Side-chain changes in a minibinder against arsenate reductase

The only cysteine of the target, an arsenate reductase from Neisseriaceae, lay in a loop at one end of the binding site. Beside it ran a helix that began with polar and basic residues and continued with hydrophobic ones, while a second helix presented a leucine and two glutamates.

Target sequence: MSKIVILYHNNRCSKSRAALALLQVRGIKTQVVNYLDVAPTFEELQNIFTKLGTDSPRSMMRVKDSLYRELGLDNAELSDDDLLKAIAEHPTLLERPIAVIGDKAAVGRPLENIEALL

Starting minibinder, 92 residues: MSRAEREFRRLLRRAREIYREFRRYPGARDSAIVVFAYYSPYEDLDVRDEARLEEAIEDLREAIRYAYSKAEERYEAGEPEELEVLRRILGQ

Modelled complex:
């Protein structure tokens, strides 16, 4: 049974398009999630965070985005769940692209992070 | 023309050239497609849009970095053509 990559994708983002193009040219079965059209649930975001294996949900967030600052998300006292809920409420906060395959995930910045999962 | 505009046009020309050359090598197909995905949205860029111009410069630099990284991998694997082409395009 071939593995399926779930790609959290924004077509307006060049890095996200590059990830999709790479997966397609390699013939890898890909489920594209247009996360700005259908916002990920809190549970989906928890799953991504777990599979990334990083110390903070900030690794999957657009921390340079003005909304991030406006919502005060740089506050060190915020919990992981607080941050993940903020993404669920404001999907534009999600960093892209993110690829999920099996028990692993990677943020494609740089694209080689996604390539390492394949 | 501004410095940013000159840089953008230089980078765009280089990205196009990398794409054109890399598609000639079966082993560089992935790199060619990735480079194309990076530069193709900027073919019609209005350079007066400062935010988009800055974004384009960043993305084009990333495309070139990516192509160089893959060319180095292929060089280490005994296939030097892509790296030789990149050095010529980049003036190195």

All structures and binding outcomes described here were computed, and none was measured. At the start, binder helix 2 lay along the target from S14 to R26, and binder helix 3 reached target S14, K15, L111, E112 and E115. Each design was made by changing the best binder so far, the running best, and was compared with it.

Design 1, R29->I/Y66->F, had much lower predicted affinity. Binder R29 had rested against target V25, and binder Y66 had touched target L111 and E112 and hydrogen-bonded to E115. No reliable complex was modelled, and the effects of the two changes could not be separated.

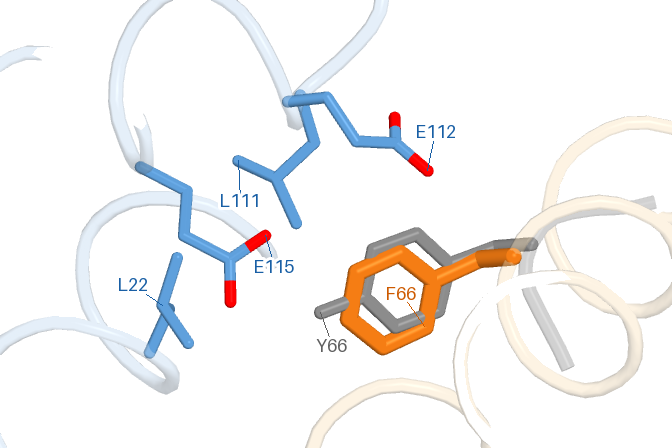
Y66->F near target L22, L111, E112 and E115, with the old side chain in gray, the new one in orange and target residues in blue. The close-ups each come from a single predicted structure, whose polar contacts are dashed; the text counts only contacts that most of the models share.

With R65->D/Y66->W in design 2, predicted affinity was again far lower. Binder R65 had formed a salt bridge with target E112, which an aspartate might repel. However, the binder could not be placed with confidence, and the tryptophan may also have contributed.

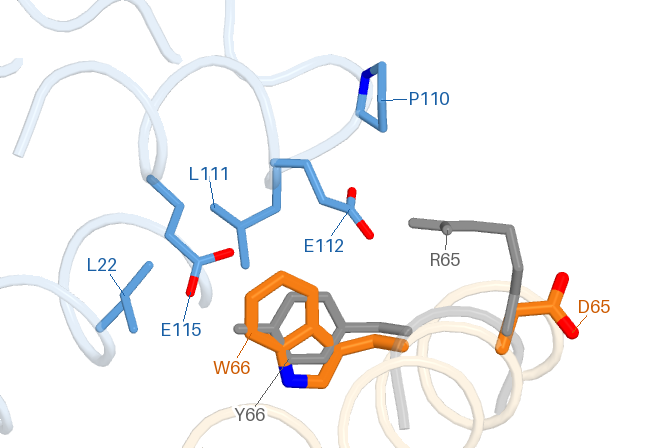
R65->D/Y66->W with target L22, P110, L111, E112 and E115.

Design 3 carried S69->Y and left predicted affinity about the same. On helix 3, the tyrosine packed against target E112, which the serine had only grazed, but binder Y66 lost its own contact with that residue. One contact may simply have replaced another, and the starting design remained the running best.

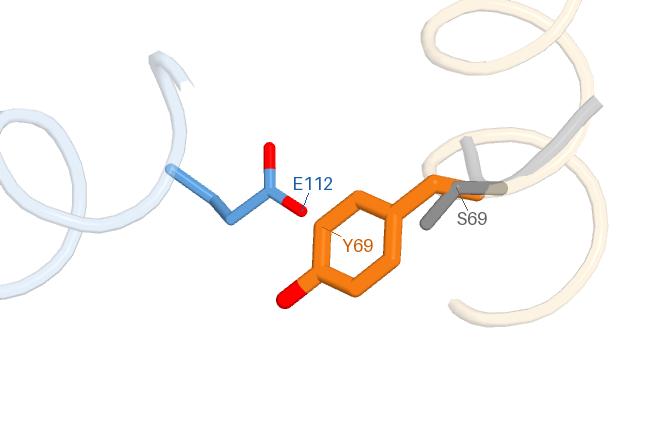
S69->Y beside target E112.

Y25->L/D30->N gave design 4 higher predicted affinity, and both changes were carried forward. Binder position 25, in a loop, made no lasting target contact before or after. On helix 2, D30 had touched target L22 and paired with R26, whereas N30 lay against target V25. Nearby contacts shifted, with binder A37 and S40 both reaching target R17 and binder R29 leaving V25. Helix 2 may have settled differently, but neither change could be credited alone.

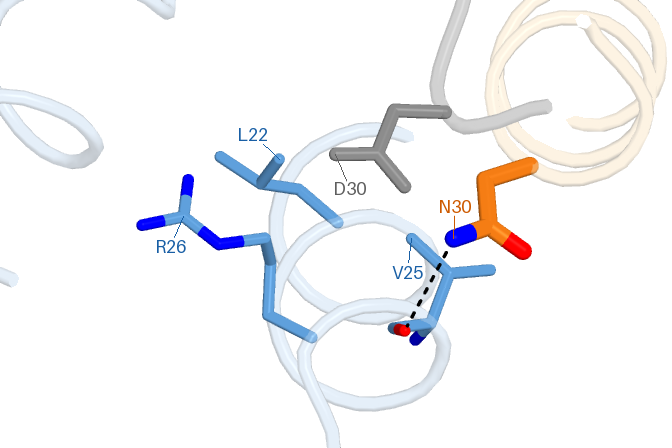
D30->N with target L22, V25 and R26.

In design 5, K70->M lowered predicted affinity sharply. The helix 3 lysine had formed a salt bridge with target E115. Methionine has a similar length but no charge, so the charge probably mattered, although there was no dependable pose to inspect.

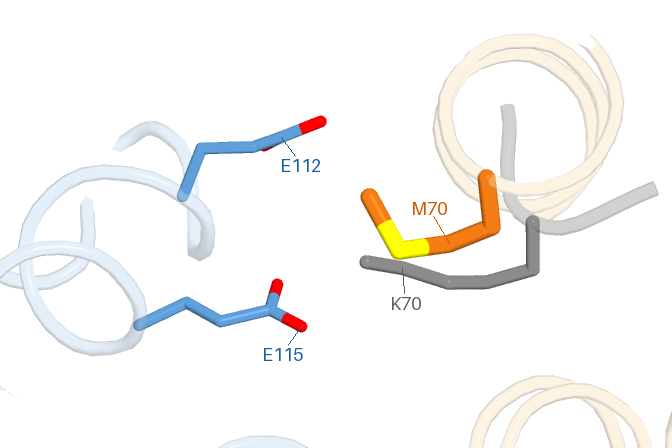
K70->M near target E112 and E115.

Design 6, Y42->K, had lower predicted affinity. The helix 2 tyrosine had leaned on target S14. The lysine hydrogen-bonded to that serine but brought a positive charge close to target R17, which lost its contacts with binder A37 and S40. Repulsion plausibly outweighed the new bond.

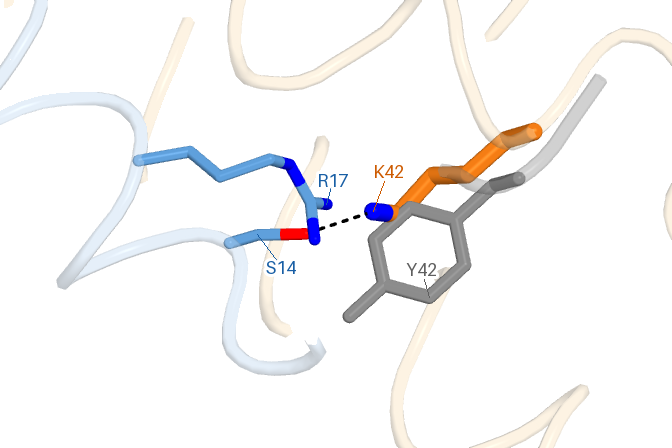
Y42->K with target S14 and R17.

After A37->F in design 7, predicted affinity was much lower. The small helix 2 alanine had sat against target R17. No trustworthy pose emerged with phenylalanine, possibly because its ring needed more room than the closely apposed helices allowed.

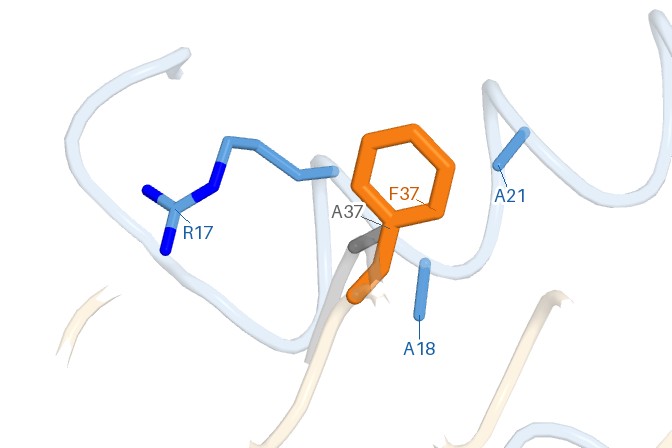
A37->F facing target R17, A18 and A21.

Design 8 introduced E62->D, had higher predicted affinity and became the running best. The helix 3 glutamate had been close to the like charge of target E112. Aspartate, one methylene shorter, formed a salt bridge with target K15 instead, apparently exchanging a repulsion for an attraction without altering the binder's net charge.

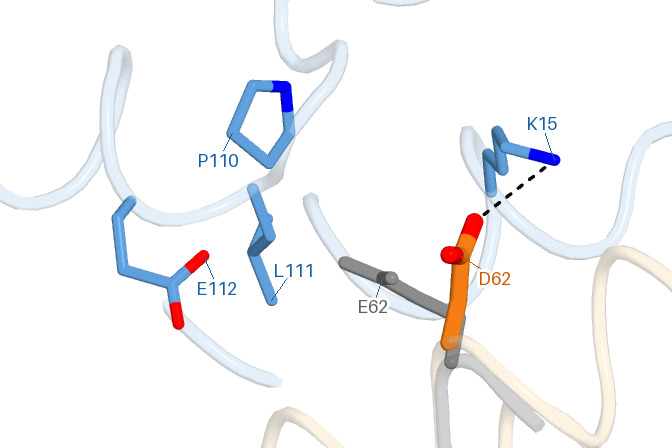
E62->D with target K15, P110, L111 and E112.

A37->W left design 9 with far lower predicted affinity. The tryptophan kept the contact with target R17 and added one with A21, so the contacts alone did not explain the loss. As with phenylalanine, bulk at a point of close approach was a likely cause.

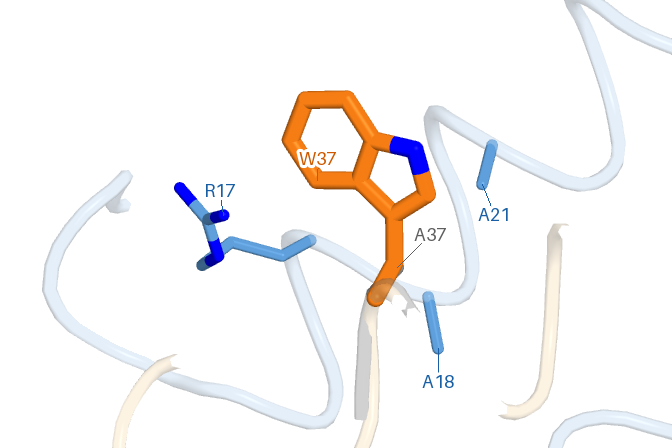
A37->W facing target R17, A18 and A21.

For design 10, R65->W, predicted affinity was also much lower. The salt bridge to target E112 disappeared, the tryptophan scarcely reached that residue, and binder K70 came near the like charge of target R26. Together with design 2, this suggested that binder position 65 needed its positive charge.

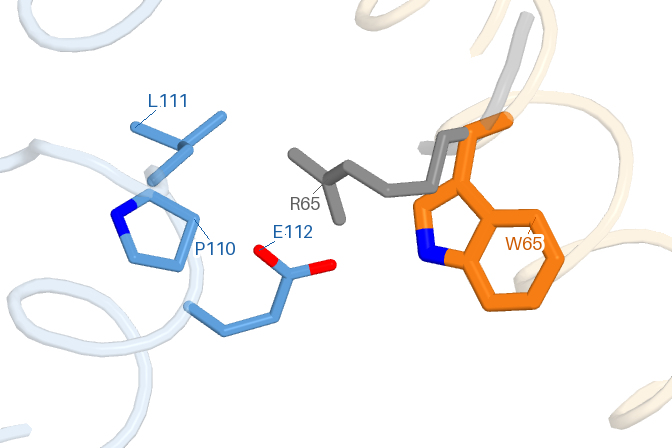
R65->W near target P110, L111 and E112.

In design 11, P41->I gave higher predicted affinity and was kept. The helix 2 proline had touched only target R17, whereas isoleucine covered R12, S14 and R17, around the cysteine. Binder Y38 also gained contact with target L111, and binder E55 paired with target R96. The branched side chain probably filled this surface better, and removing a proline may have eased the helix.

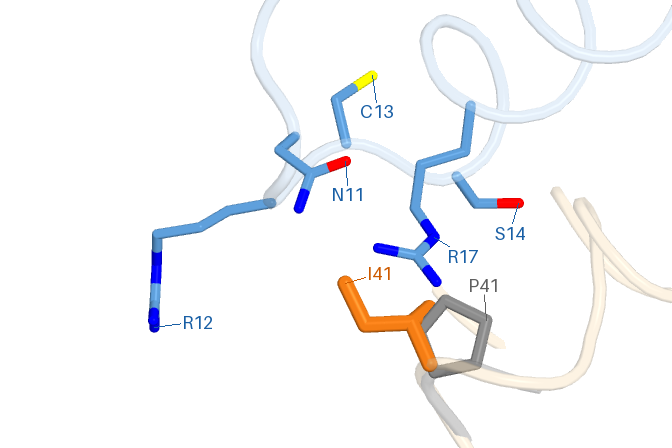
P41->I with target N11, R12, C13, S14 and R17.

Y42->L, in design 12, left predicted affinity essentially unchanged and was not retained. Leucine only brushed target S14, where tyrosine had packed. The ring thus seemed dispensable, which supported charge as the problem with lysine in design 6.

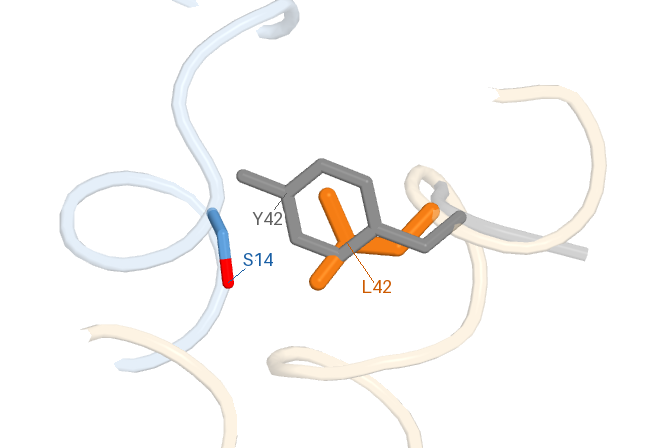
Y42->L beside target S14.

Design 13, E58->R, showed a large drop in predicted affinity. On helix 3, E58 had joined binder D59 and D62 in salt bridges to target K15. The variant yielded no convincing complex, presumably because arginine removed one of these pairings and set a positive charge against the lysine.

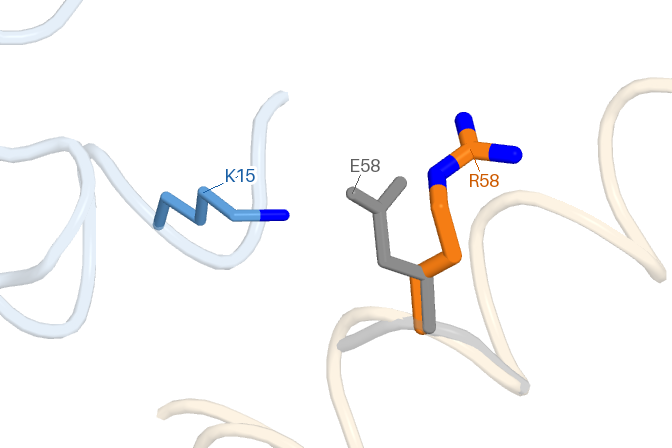
E58->R beside target K15, with the variant laid onto the earlier design's pose.

The reversion N30->D in design 14 made little difference to predicted affinity, so N30 stayed. Aspartate touched target V25 just as asparagine had, without regaining the salt bridge to R26. This hinted that Y25->L had contributed in design 4, although that change was never tested alone and the binder had since changed elsewhere.

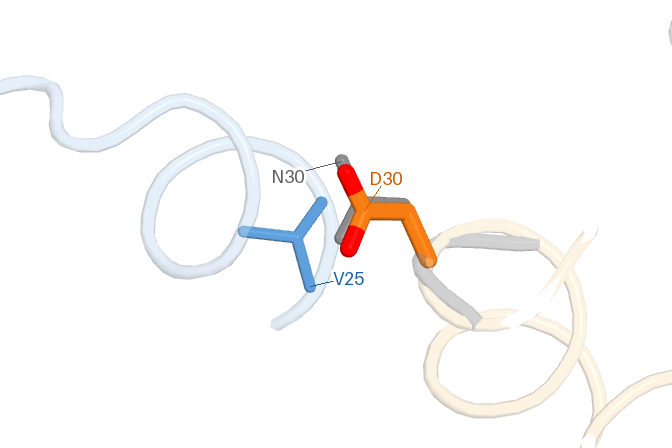
N30->D beside target V25.

With I41->S, design 15 had lower predicted affinity. Serine hydrogen-bonded to target R17 but gave up the packing against R12, S14 and R17. Even among these polar residues, broad nonpolar contact appeared to be worth more than the hydrogen bond.

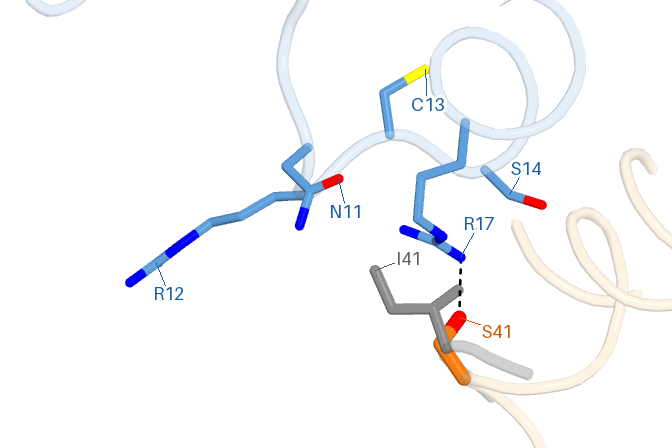
I41->S with target N11, R12, C13, S14 and R17.

Design 16 combined A37->H/K70->F, and its predicted affinity was far lower. The histidine hydrogen-bonded to target R17 and lay against R17 and A21, while the phenylalanine lost the salt bridge to target E115 and found no stable partner. Binder I41 also parted from target R12, and binder E58 from target K15. Earlier results at both positions suggested that either change could have been responsible.

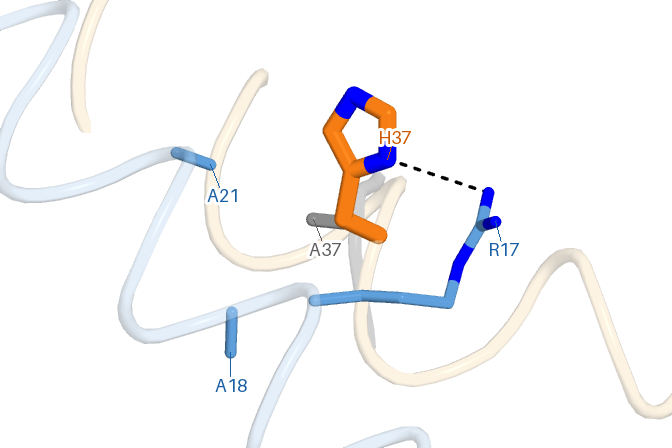
A37->H facing target R17, A18 and A21.

Y66->F alone, in design 17, held predicted affinity roughly level and was not adopted. Both rings rested on target L111, so the hydroxyl seemed unnecessary here. That cast suspicion on R29->I in design 1, though Y66 had then made a hydrogen bond to target E115 that the running best lacked.

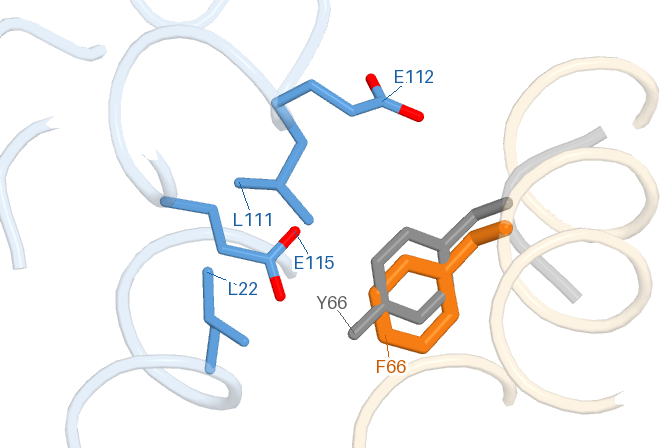
Y66->F near target L22, L111, E112 and E115.

In design 18, Y66->W likewise left predicted affinity about the same. Tryptophan extended the contact from target L111 to L22, E112 and E115 with no evident benefit, and it was not kept. This tolerance pointed to R65->D as the likelier cause of the loss in design 2.

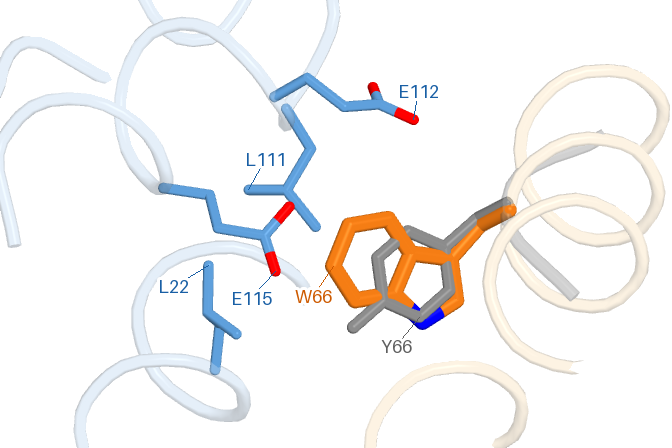
Y66->W near target L22, L111, E112 and E115.

The overall best was design 11, which carried Y25->L/D30->N/P41->I/E62->D. Its predicted affinity was much higher than that of the starting design, and its interface was modelled with confidence.

Final sequence: MSRAEREFRRLLRRAREIYREFRRLPGARNSAIVVFAYYSIYEDLDVRDEARLEEAIEDLRDAIRYAYSKAEERYEAGEPEELEVLRRILGQ

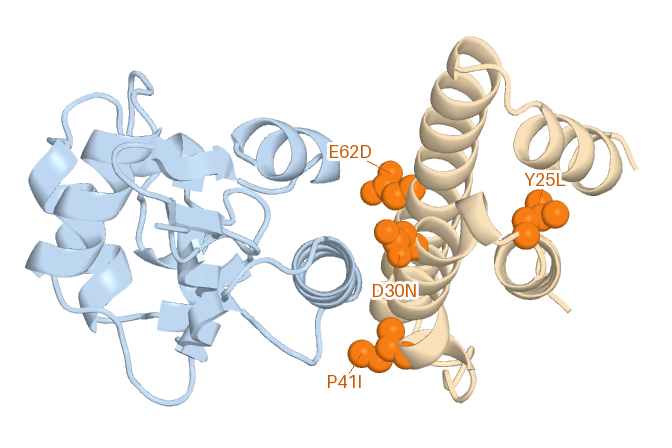
The whole final complex, with the target in pale blue, the binder in pale orange and the side chains that differ from the start as orange spheres.

On binder helix 3, the predictions favored matched charges: acidic residues at 58, 59 and 62 around target K15, with aspartate preferred to glutamate at 62, and basic residues at 65 and 70 opposite target E112 and E115. Binder E55 added a pairing with target R96, though it and D59 were never varied. On helix 2, they favored a small residue at 37 and a branched hydrophobic one at 41, against target R12, S14 and R17. Binder I33, V34 and Y38, also untested, covered target A18, A21, L22, V25 and L111.

The predictions tolerated tyrosine, phenylalanine or tryptophan at binder position 66, asparagine or aspartate at 30, tyrosine or leucine at 42, and serine or tyrosine at 69. They disfavored bulk at 37, a small polar residue at 41, positive charge near target K15 or R17, and loss of the salt bridge to target E112 or E115.